Mutating a minibinder against FlgN

The target was FlgN, a flagellar export chaperone from Pseudomonadota, though the sequence used may cover only one domain. The site lay across several of its helices, where leucines and methionines mix with polar and charged side chains.

Target sequence: MATLTRTQANALLLDGVQRDLHEAAAIHALLERQFEAAVRHRSVELTALAEDLAPLLEAMEGRRQQRLQLVRALLGAQATMEQYIASLTPAARATFDAAWAELETIVRACKEATIRNGQLLAEQYSVMQRVLHGEDGIYAPR

Starting binder, 73 residues: MKKEKEELKKELKDHEKAVIKIFILQIPISFLFGKDVSGPLFKKLFDIVKKSGDDEETKKFEEMIKKYEKERK

In silico complex, binder last:
């Protein structure tokens, strides 16, 4: 079986980051729609959004694993992305740095949206459980 | 007896199912976007999924947690 050259591995790593950037932006948009659907109690839309999110998350996880494998193959088992980026020629490093920084920015936005949405949905779930089991949640005198 | 109460229960059950599906996705989302985000949230979400009584979804949640806990060590 043919092994990847350094040039091929570098191309795959850059391409993967560019795809992740595009897909993370799509995930962020879906998370914003998830927030709106949750606020408006649109159960059918929430289900559809979960179905839309799942394949994007699987694809990004797969590329994360590939990225880790490629970096380790190039630089050794303990290698980091910082070390990989530092190993590039100046022109390649500038290109990769820019894409990587953009990815980190959108990843941070997705993290913030995920926390916000998780908190909202957990609060809504608690309210729904009190309504569905109202006798258990109402101990106040009447 | 009350039609409104029965319809409300059904709507809330449908919404509950949608929310549980979303909670399961929070595991891979949180892992992709940051390890630290999910500690207390994961525990709260697991308790919610377990209380739902859906054993299949609870098992899925447990398997995902185990997978991503290994990667965090």
């Amino acid at each position: 079986m043919a092994t990847l050259t350094r040039t091929q591995a570098n191309a795959l790593l850059l391409d993967g980051v560019q795809r992740d950037l595009h897909e993370a932006a799509a995930i962020h948009a879906l998370l914003e729609r998830q927030f709106e659907a949750a606020v408006r109690h649109r159960s059918v839309e929430l289900t559809a959004l979960a179905e839309d999110l799942a394949p994007l998350l699987e694809a990004m996880e797969g590329r994360r694993q590939q990225r880790l494998q490629l970096v380790r193959a190039l630089l050794g088992a303990q290698a980091t992305m910082e070390q990989y980026i530092a190993s590039l020629t100046p022109a390649a490093r500038a290109t990769f740095d820019a894409a990587w920084a953009e990815l980190e920015t959108i990843v941070r936005a997705c993290k913030e949206a995920t926390i916000r949405n998780g908190q909202l949905l957990a609060e809504q779930y608690s309210v729904m459980q009190r309504v569905l089991h109202g006798e258990d949640g109402i101990y106040a005198p009447r | 007896m009350k039609k409104e109460k029965e319809e409300l229960k059904k709507e809330l059950k449908d919404h509950e199912k949608a929310v549980i599906k979303i909670f399961i996705l929070q595991i891979p989302i949180s892992f992709l976007f940051g390890k630290d985000v999910s500690g207390p949230l994961f525990k709260k979400l697991f308790d919610i999924v377990k209380k739902s009584g859906d054993d299949e979804e609870t098992k899925k949640f447990e398997e995902m947690i185990k997978k991503y806990e290994k990667e965090r060590k």

The binder had three helices and met FlgN mostly through the first. Each candidate was made from the working design, meaning the best one so far, and compared with it. All structures and outcomes here were computed, and none was tested experimentally.

1. L8V presumably left the binder on par with the starting design in predicted binding. Position 8, in the binder's first helix, made no steady target contact as either leucine or valine, so shortening it probably had little to disturb. Leu8 stayed.

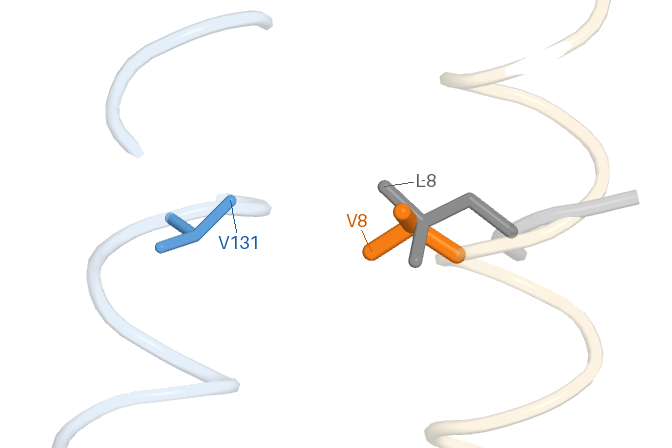
L8V near target Val131, with the old side chain in gray, the new one in orange and the target residue in blue. Dashes in these pictures mark polar contacts in a single prediction; a bond that most other predictions lack is treated as absent in the text.

2. Engineered into the working design, K2R tightened predicted binding. Neither lysine nor arginine, at the start of the first helix, held a steady contact with FlgN. Elsewhere, binder Pro28 gained contact with target Leu57 while some other nonpolar contacts disappeared. The contacts did not explain the gain, but K2R was carried forward.

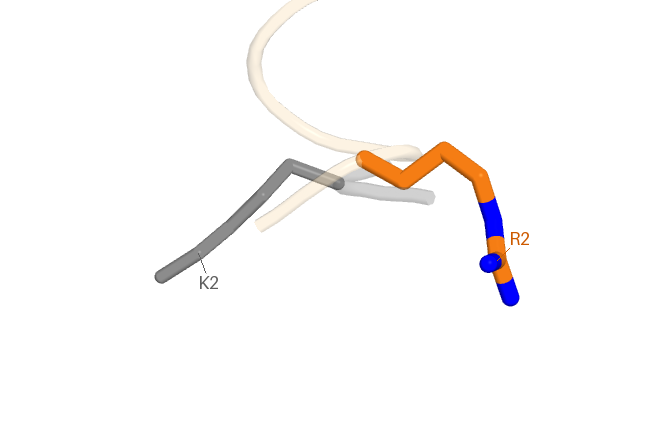
K2R, with no target residue close enough to be drawn.

3. I29Q appeared to improve modelled binding. In the first helix, Ile29 had rested against target Leu31, Leu57 and Thr114. Glutamine gave up Leu31, kept the others and formed a hydrogen bond to Thr114, while binder Gln26 gained one to that threonine's backbone. An amide plausibly suited this partly polar spot because it could pair with the threonine while its carbon stem still covered the leucine. I29Q was kept.

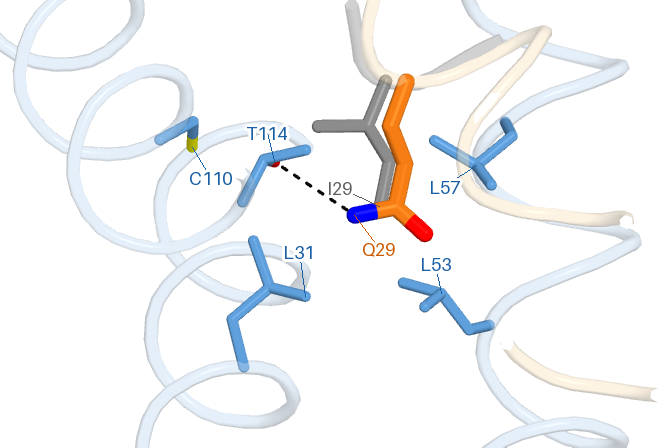
I29Q among target Leu31, Leu53, Leu57, Cys110 and Thr114.

4. Versus the working design, K13F with Y68F was predicted to bind worse. Lys13 in the first helix had leaned on target Leu132, whereas phenylalanine found no steady partner. In the third helix, position 68 touched target Glu61 with or without its hydroxyl. Losing the lysine contact or putting a less polar ring beside a glutamate could each have hurt. Neither mutation was tested alone, and both were dropped.

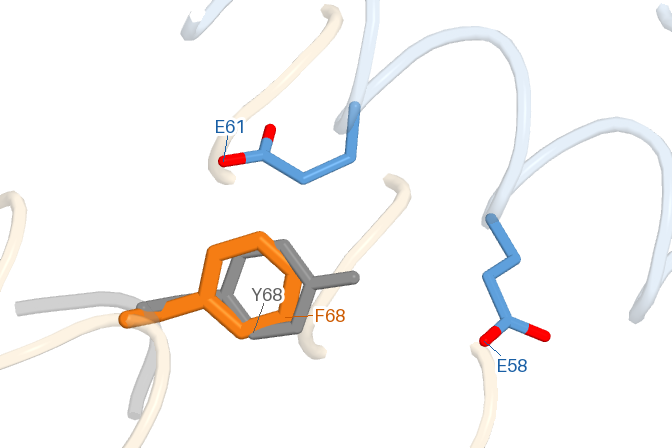
Y68F beside target Glu58 and Glu61.

5. In terms of predicted binding, F23W with L25Y made the binder far inferior to the working design. Both sat in the first helix. Tryptophan retained Phe23's contacts with target Leu121 and Ala122. Tyrosine kept Leu25's contacts with target Ala50 and Ala54 but lost Leu53 and Leu57, and binder Pro28 also left Leu57. That suggested a poor fit for the ring at 25, although tryptophan could have contributed. The pair was discarded.

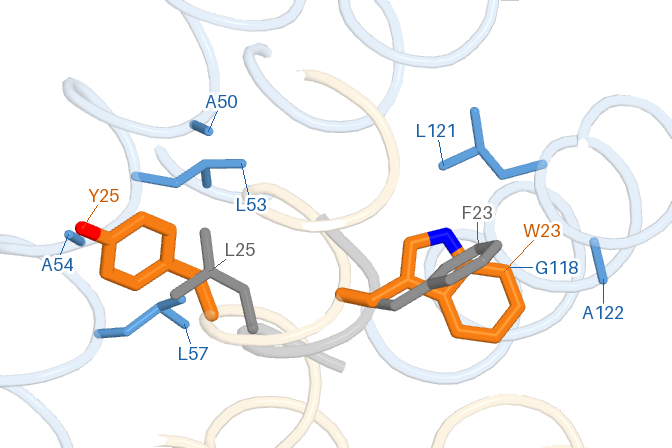
L25Y and F23W with target Ala50, Leu53, Ala54, Leu57, Gly118, Leu121 and Ala122.

6. Introducing I22A preserved computed binding. Ile22, in the first helix, had touched target Gln34, Leu46 and Leu121, and alanine still reached both leucines. Binder Ala18 and Val19 picked up contacts nearby, perhaps offsetting the smaller side chain and the hydrogen bonds lost at target Ser43 and Tyr125. With no net gain, Ile22 stayed.

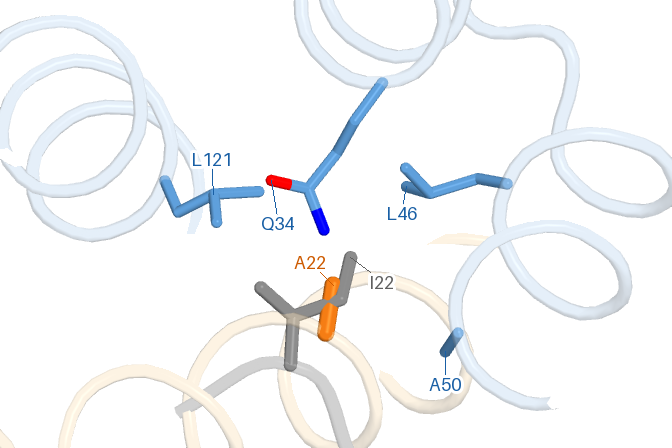
I22A with target Gln34, Leu46, Ala50 and Leu121.

7. I22Y appeared to impair predicted binding severely. Tyrosine still met target Gln34 and Leu121 but lost isoleucine's contact with Leu46. Since alanine had been tolerated, the likely problem was fitting a large, polar-tipped ring between the target helices. A position can accept lost volume much more easily than added volume. The mutation was rejected.

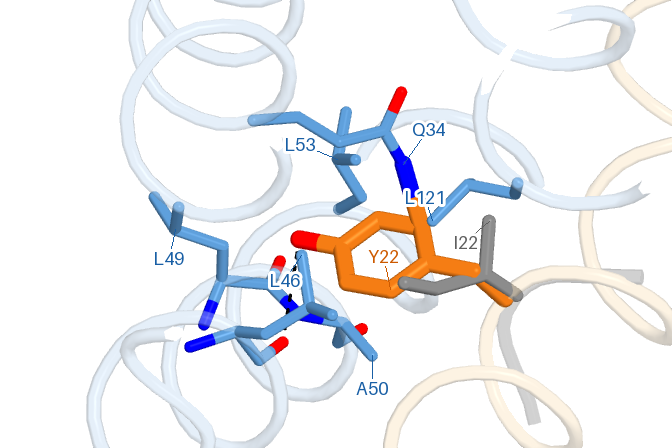
I22Y amid target Gln34, Leu46, Leu49, Ala50, Leu53 and Leu121.

8. Compared with the working design, Q26N was predicted to bind far worse. Gln26 had reached from the first helix to hydrogen-bond with the backbone of target Thr114. Asparagine, one methylene shorter, bonded instead to the backbone of target Ala50 and lay against Ala50, Leu53 and Leu57, while binder Leu25 and Pro28 lost hold of Leu57. The amide apparently needed glutamine's reach, so Gln26 remained.

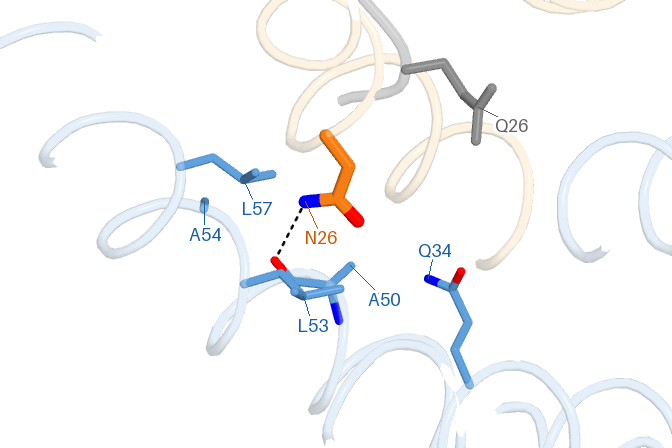
Q26N, with the old binder laid onto the new pose, near target Gln34, Ala50, Leu53, Ala54 and Leu57.

9. L25F presumably made the binder far inferior in modelled binding. Leucine had fitted against target Ala50, Leu53, Ala54 and Leu57, of which phenylalanine kept only Ala54. Binder Gln26 also lost its bond to target Thr114, and new salt bridges to target Glu51 and Arg64 did not compensate. As the tyrosine candidate had hinted, this patch seemed to suit a branched aliphatic side chain better than a flat ring. Leu25 was retained.

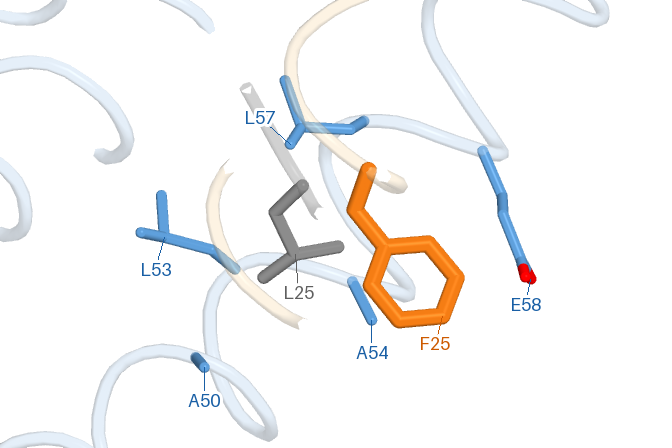
L25F against target Ala50, Leu53, Ala54, Leu57 and Glu58.

10. Built into the working design together, L12E and M64L tightened predicted binding. Leu12, in the first helix, had contacted target Met128, Val131 and Leu132. Glutamate lost Val131, kept the others and added a hydrogen bond to target Gln129. Position 64, in the third helix, had no steady target contact before or after. Binder loop residues Gly34 and Lys35 also engaged target Lys111. The gain could not be assigned to either mutation, and both were carried forward.

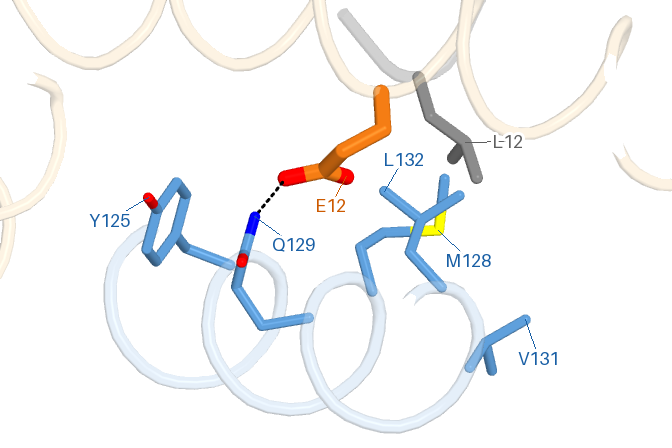
L12E with target Tyr125, Met128, Gln129, Val131 and Leu132.

11. F23M with L32D appeared to weaken computed binding greatly. In the first helix, Phe23 had contacted target Leu121 and Ala122, and Leu32 had covered target Leu57 and Met60. The pose shifted, leaving methionine at target Thr114 and aspartate against target Trp100 and Arg64, with salt bridges to Arg64 and Arg67. A charge was probably unwelcome on the original nonpolar patch, though losing the ring at 23 may also have mattered. Neither was kept.

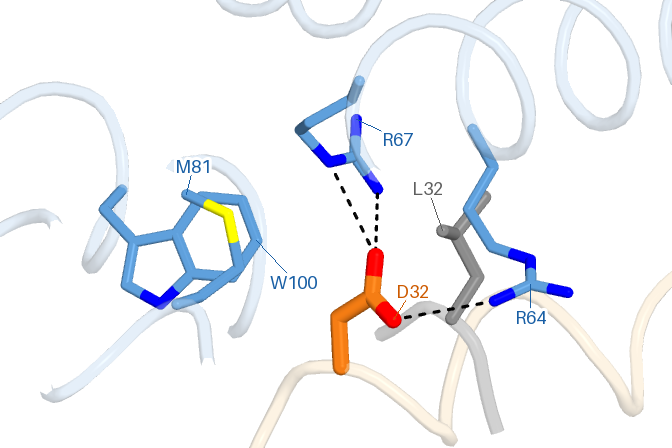
L32D, with the old binder laid onto the new pose, near target Arg64, Arg67, Met81 and Trp100.

12. Against the working design, I22V with L32I was expected to bind worse. Valine kept target Leu121 but lost Gln34 and Leu46, while isoleucine at 32 still met target Leu57 and Met60. The adjacent binder loop let go of target Lys111 and Ile115. Because alanine had been tolerated at 22, altered branching at 32 was a reasonable suspect, though unproven. Both mutations were dropped.

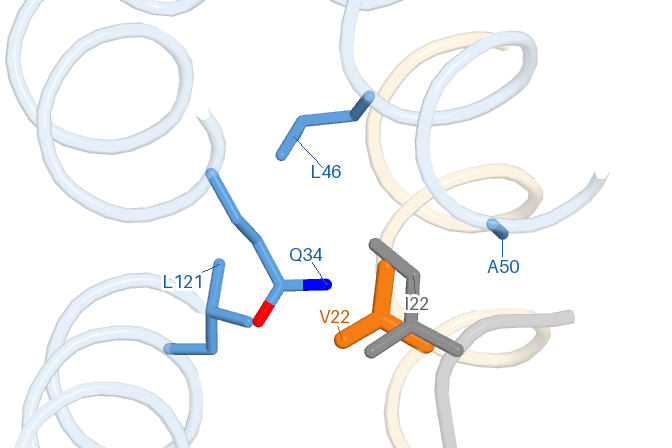
I22V near target Gln34, Leu46, Ala50 and Leu121.

13. Q26N, tried on the updated working design, made the binder far inferior in predicted binding. Asparagine again traded the backbone hydrogen bond at target Thr114 for one at target Ala50. The pose shifted, and binder Phe23 and Leu25 lost target Ala122 and Ala54, respectively. Seeing the same exchange in a second background strengthened the inference that length mattered here. Gln26 stayed.

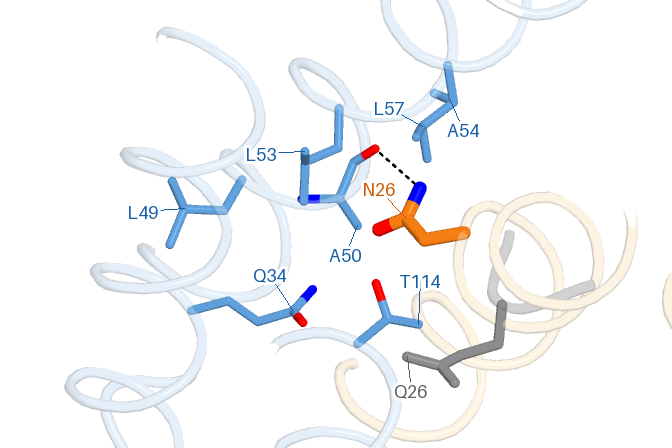
Q26N with target Gln34, Leu49, Ala50, Leu53, Ala54, Leu57 and Thr114.

14. Placed in the working design, V19L preserved modelled binding. Val19, in the first helix, had touched target Leu121, and leucine extended to Tyr125 as well. Other contacts came and went, with losses at target Met128, Lys111 and Gln119, so the changes may simply have cancelled. Val19 was left in place.

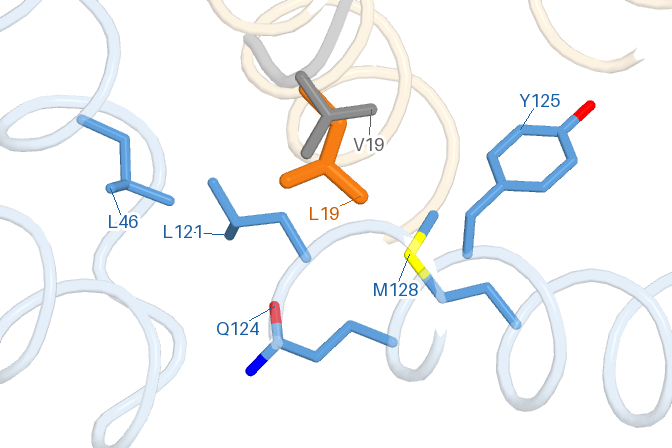
V19L among target Leu46, Leu121, Gln124, Tyr125 and Met128.

15. E12V appeared to have no effect on predicted binding. Valine maintained the contacts with target Met128 and Leu132 but could not hydrogen-bond to Gln129. That bond therefore seemed dispensable, a reason not to credit it for the gain in candidate 10. The working design kept Glu12.

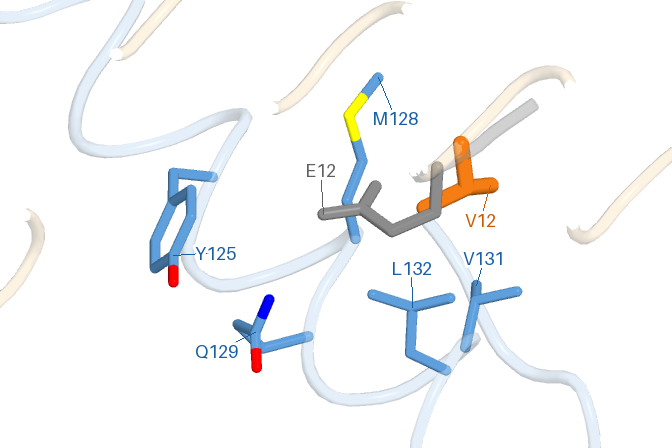
E12V beside target Tyr125, Met128, Gln129, Val131 and Leu132.

16. Versus the working design, H15F was predicted to bind better. His15, in the first helix, had only grazed target His41, Ser43, Leu46, Leu121 and Gln124. Phenylalanine settled against target Leu46, Leu121, Gln124, Tyr125 and Met128, and binder Glu16 switched its hydrogen bond from target Tyr125 to Gln129. The larger, nonpolar ring probably filled this mostly hydrophobic hollow better than imidazole had. H15F was kept.

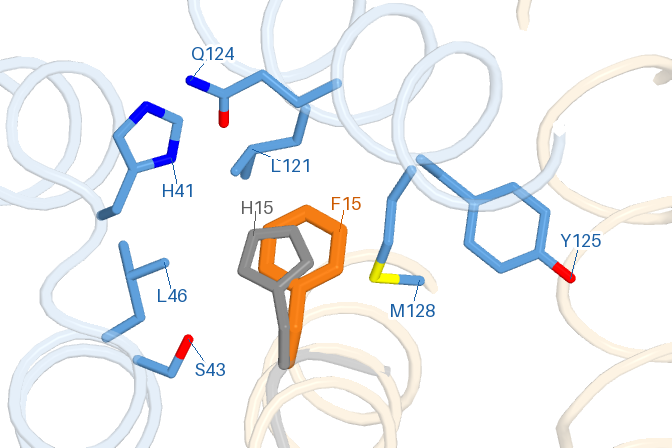
H15F with target His41, Ser43, Leu46, Leu121, Gln124, Tyr125 and Met128.

The best design overall was candidate 16, carrying K2R, L12E, H15F, I29Q and M64L. It was predicted to bind far better than the start, with a confidently modelled interface.

Final sequence: MRKEKEELKKEEKDFEKAVIKIFILQIPQSFLFGKDVSGPLFKKLFDIVKKSGDDEETKKFEELIKKYEKERK

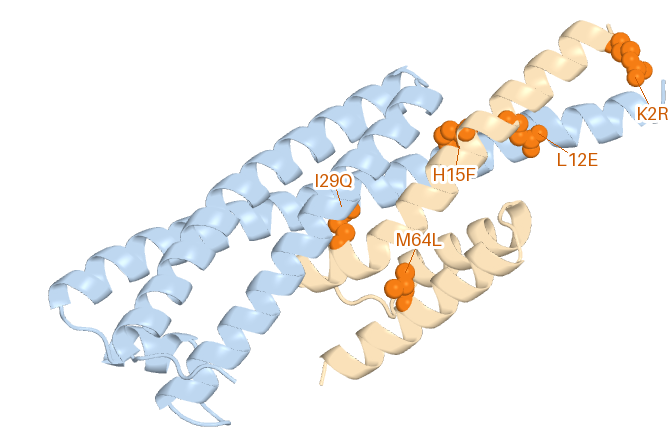
The final complex, with the target in pale blue, the binder in pale orange and side chains that differ from the start as orange spheres.

The predictions favored a long binder helix with a mostly nonpolar face and a polar patch opposite target Thr114. Binder Phe15, Val19, Ile22 and Phe23 gathered around target Leu121, while binder Leu25, Leu32 and Phe33 covered the region around target Leu57. Between them, glutamines at binder positions 26 and 29 hydrogen-bonded to Thr114. Position 12 accepted glutamate or valine, 19 valine or leucine, and 22 isoleucine or alanine. Arginine at 2 was favored without an evident interface role, and Phe33 was never varied.

The clearest things to avoid, by these predictions, were tyrosine at binder position 22, phenylalanine at 25 and the shorter amide at 26. Paired mutations also argued, less directly, against tyrosine at 25 and against replacing Leu32. New salt bridges did not rescue predicted binding when the nonpolar fit was lost.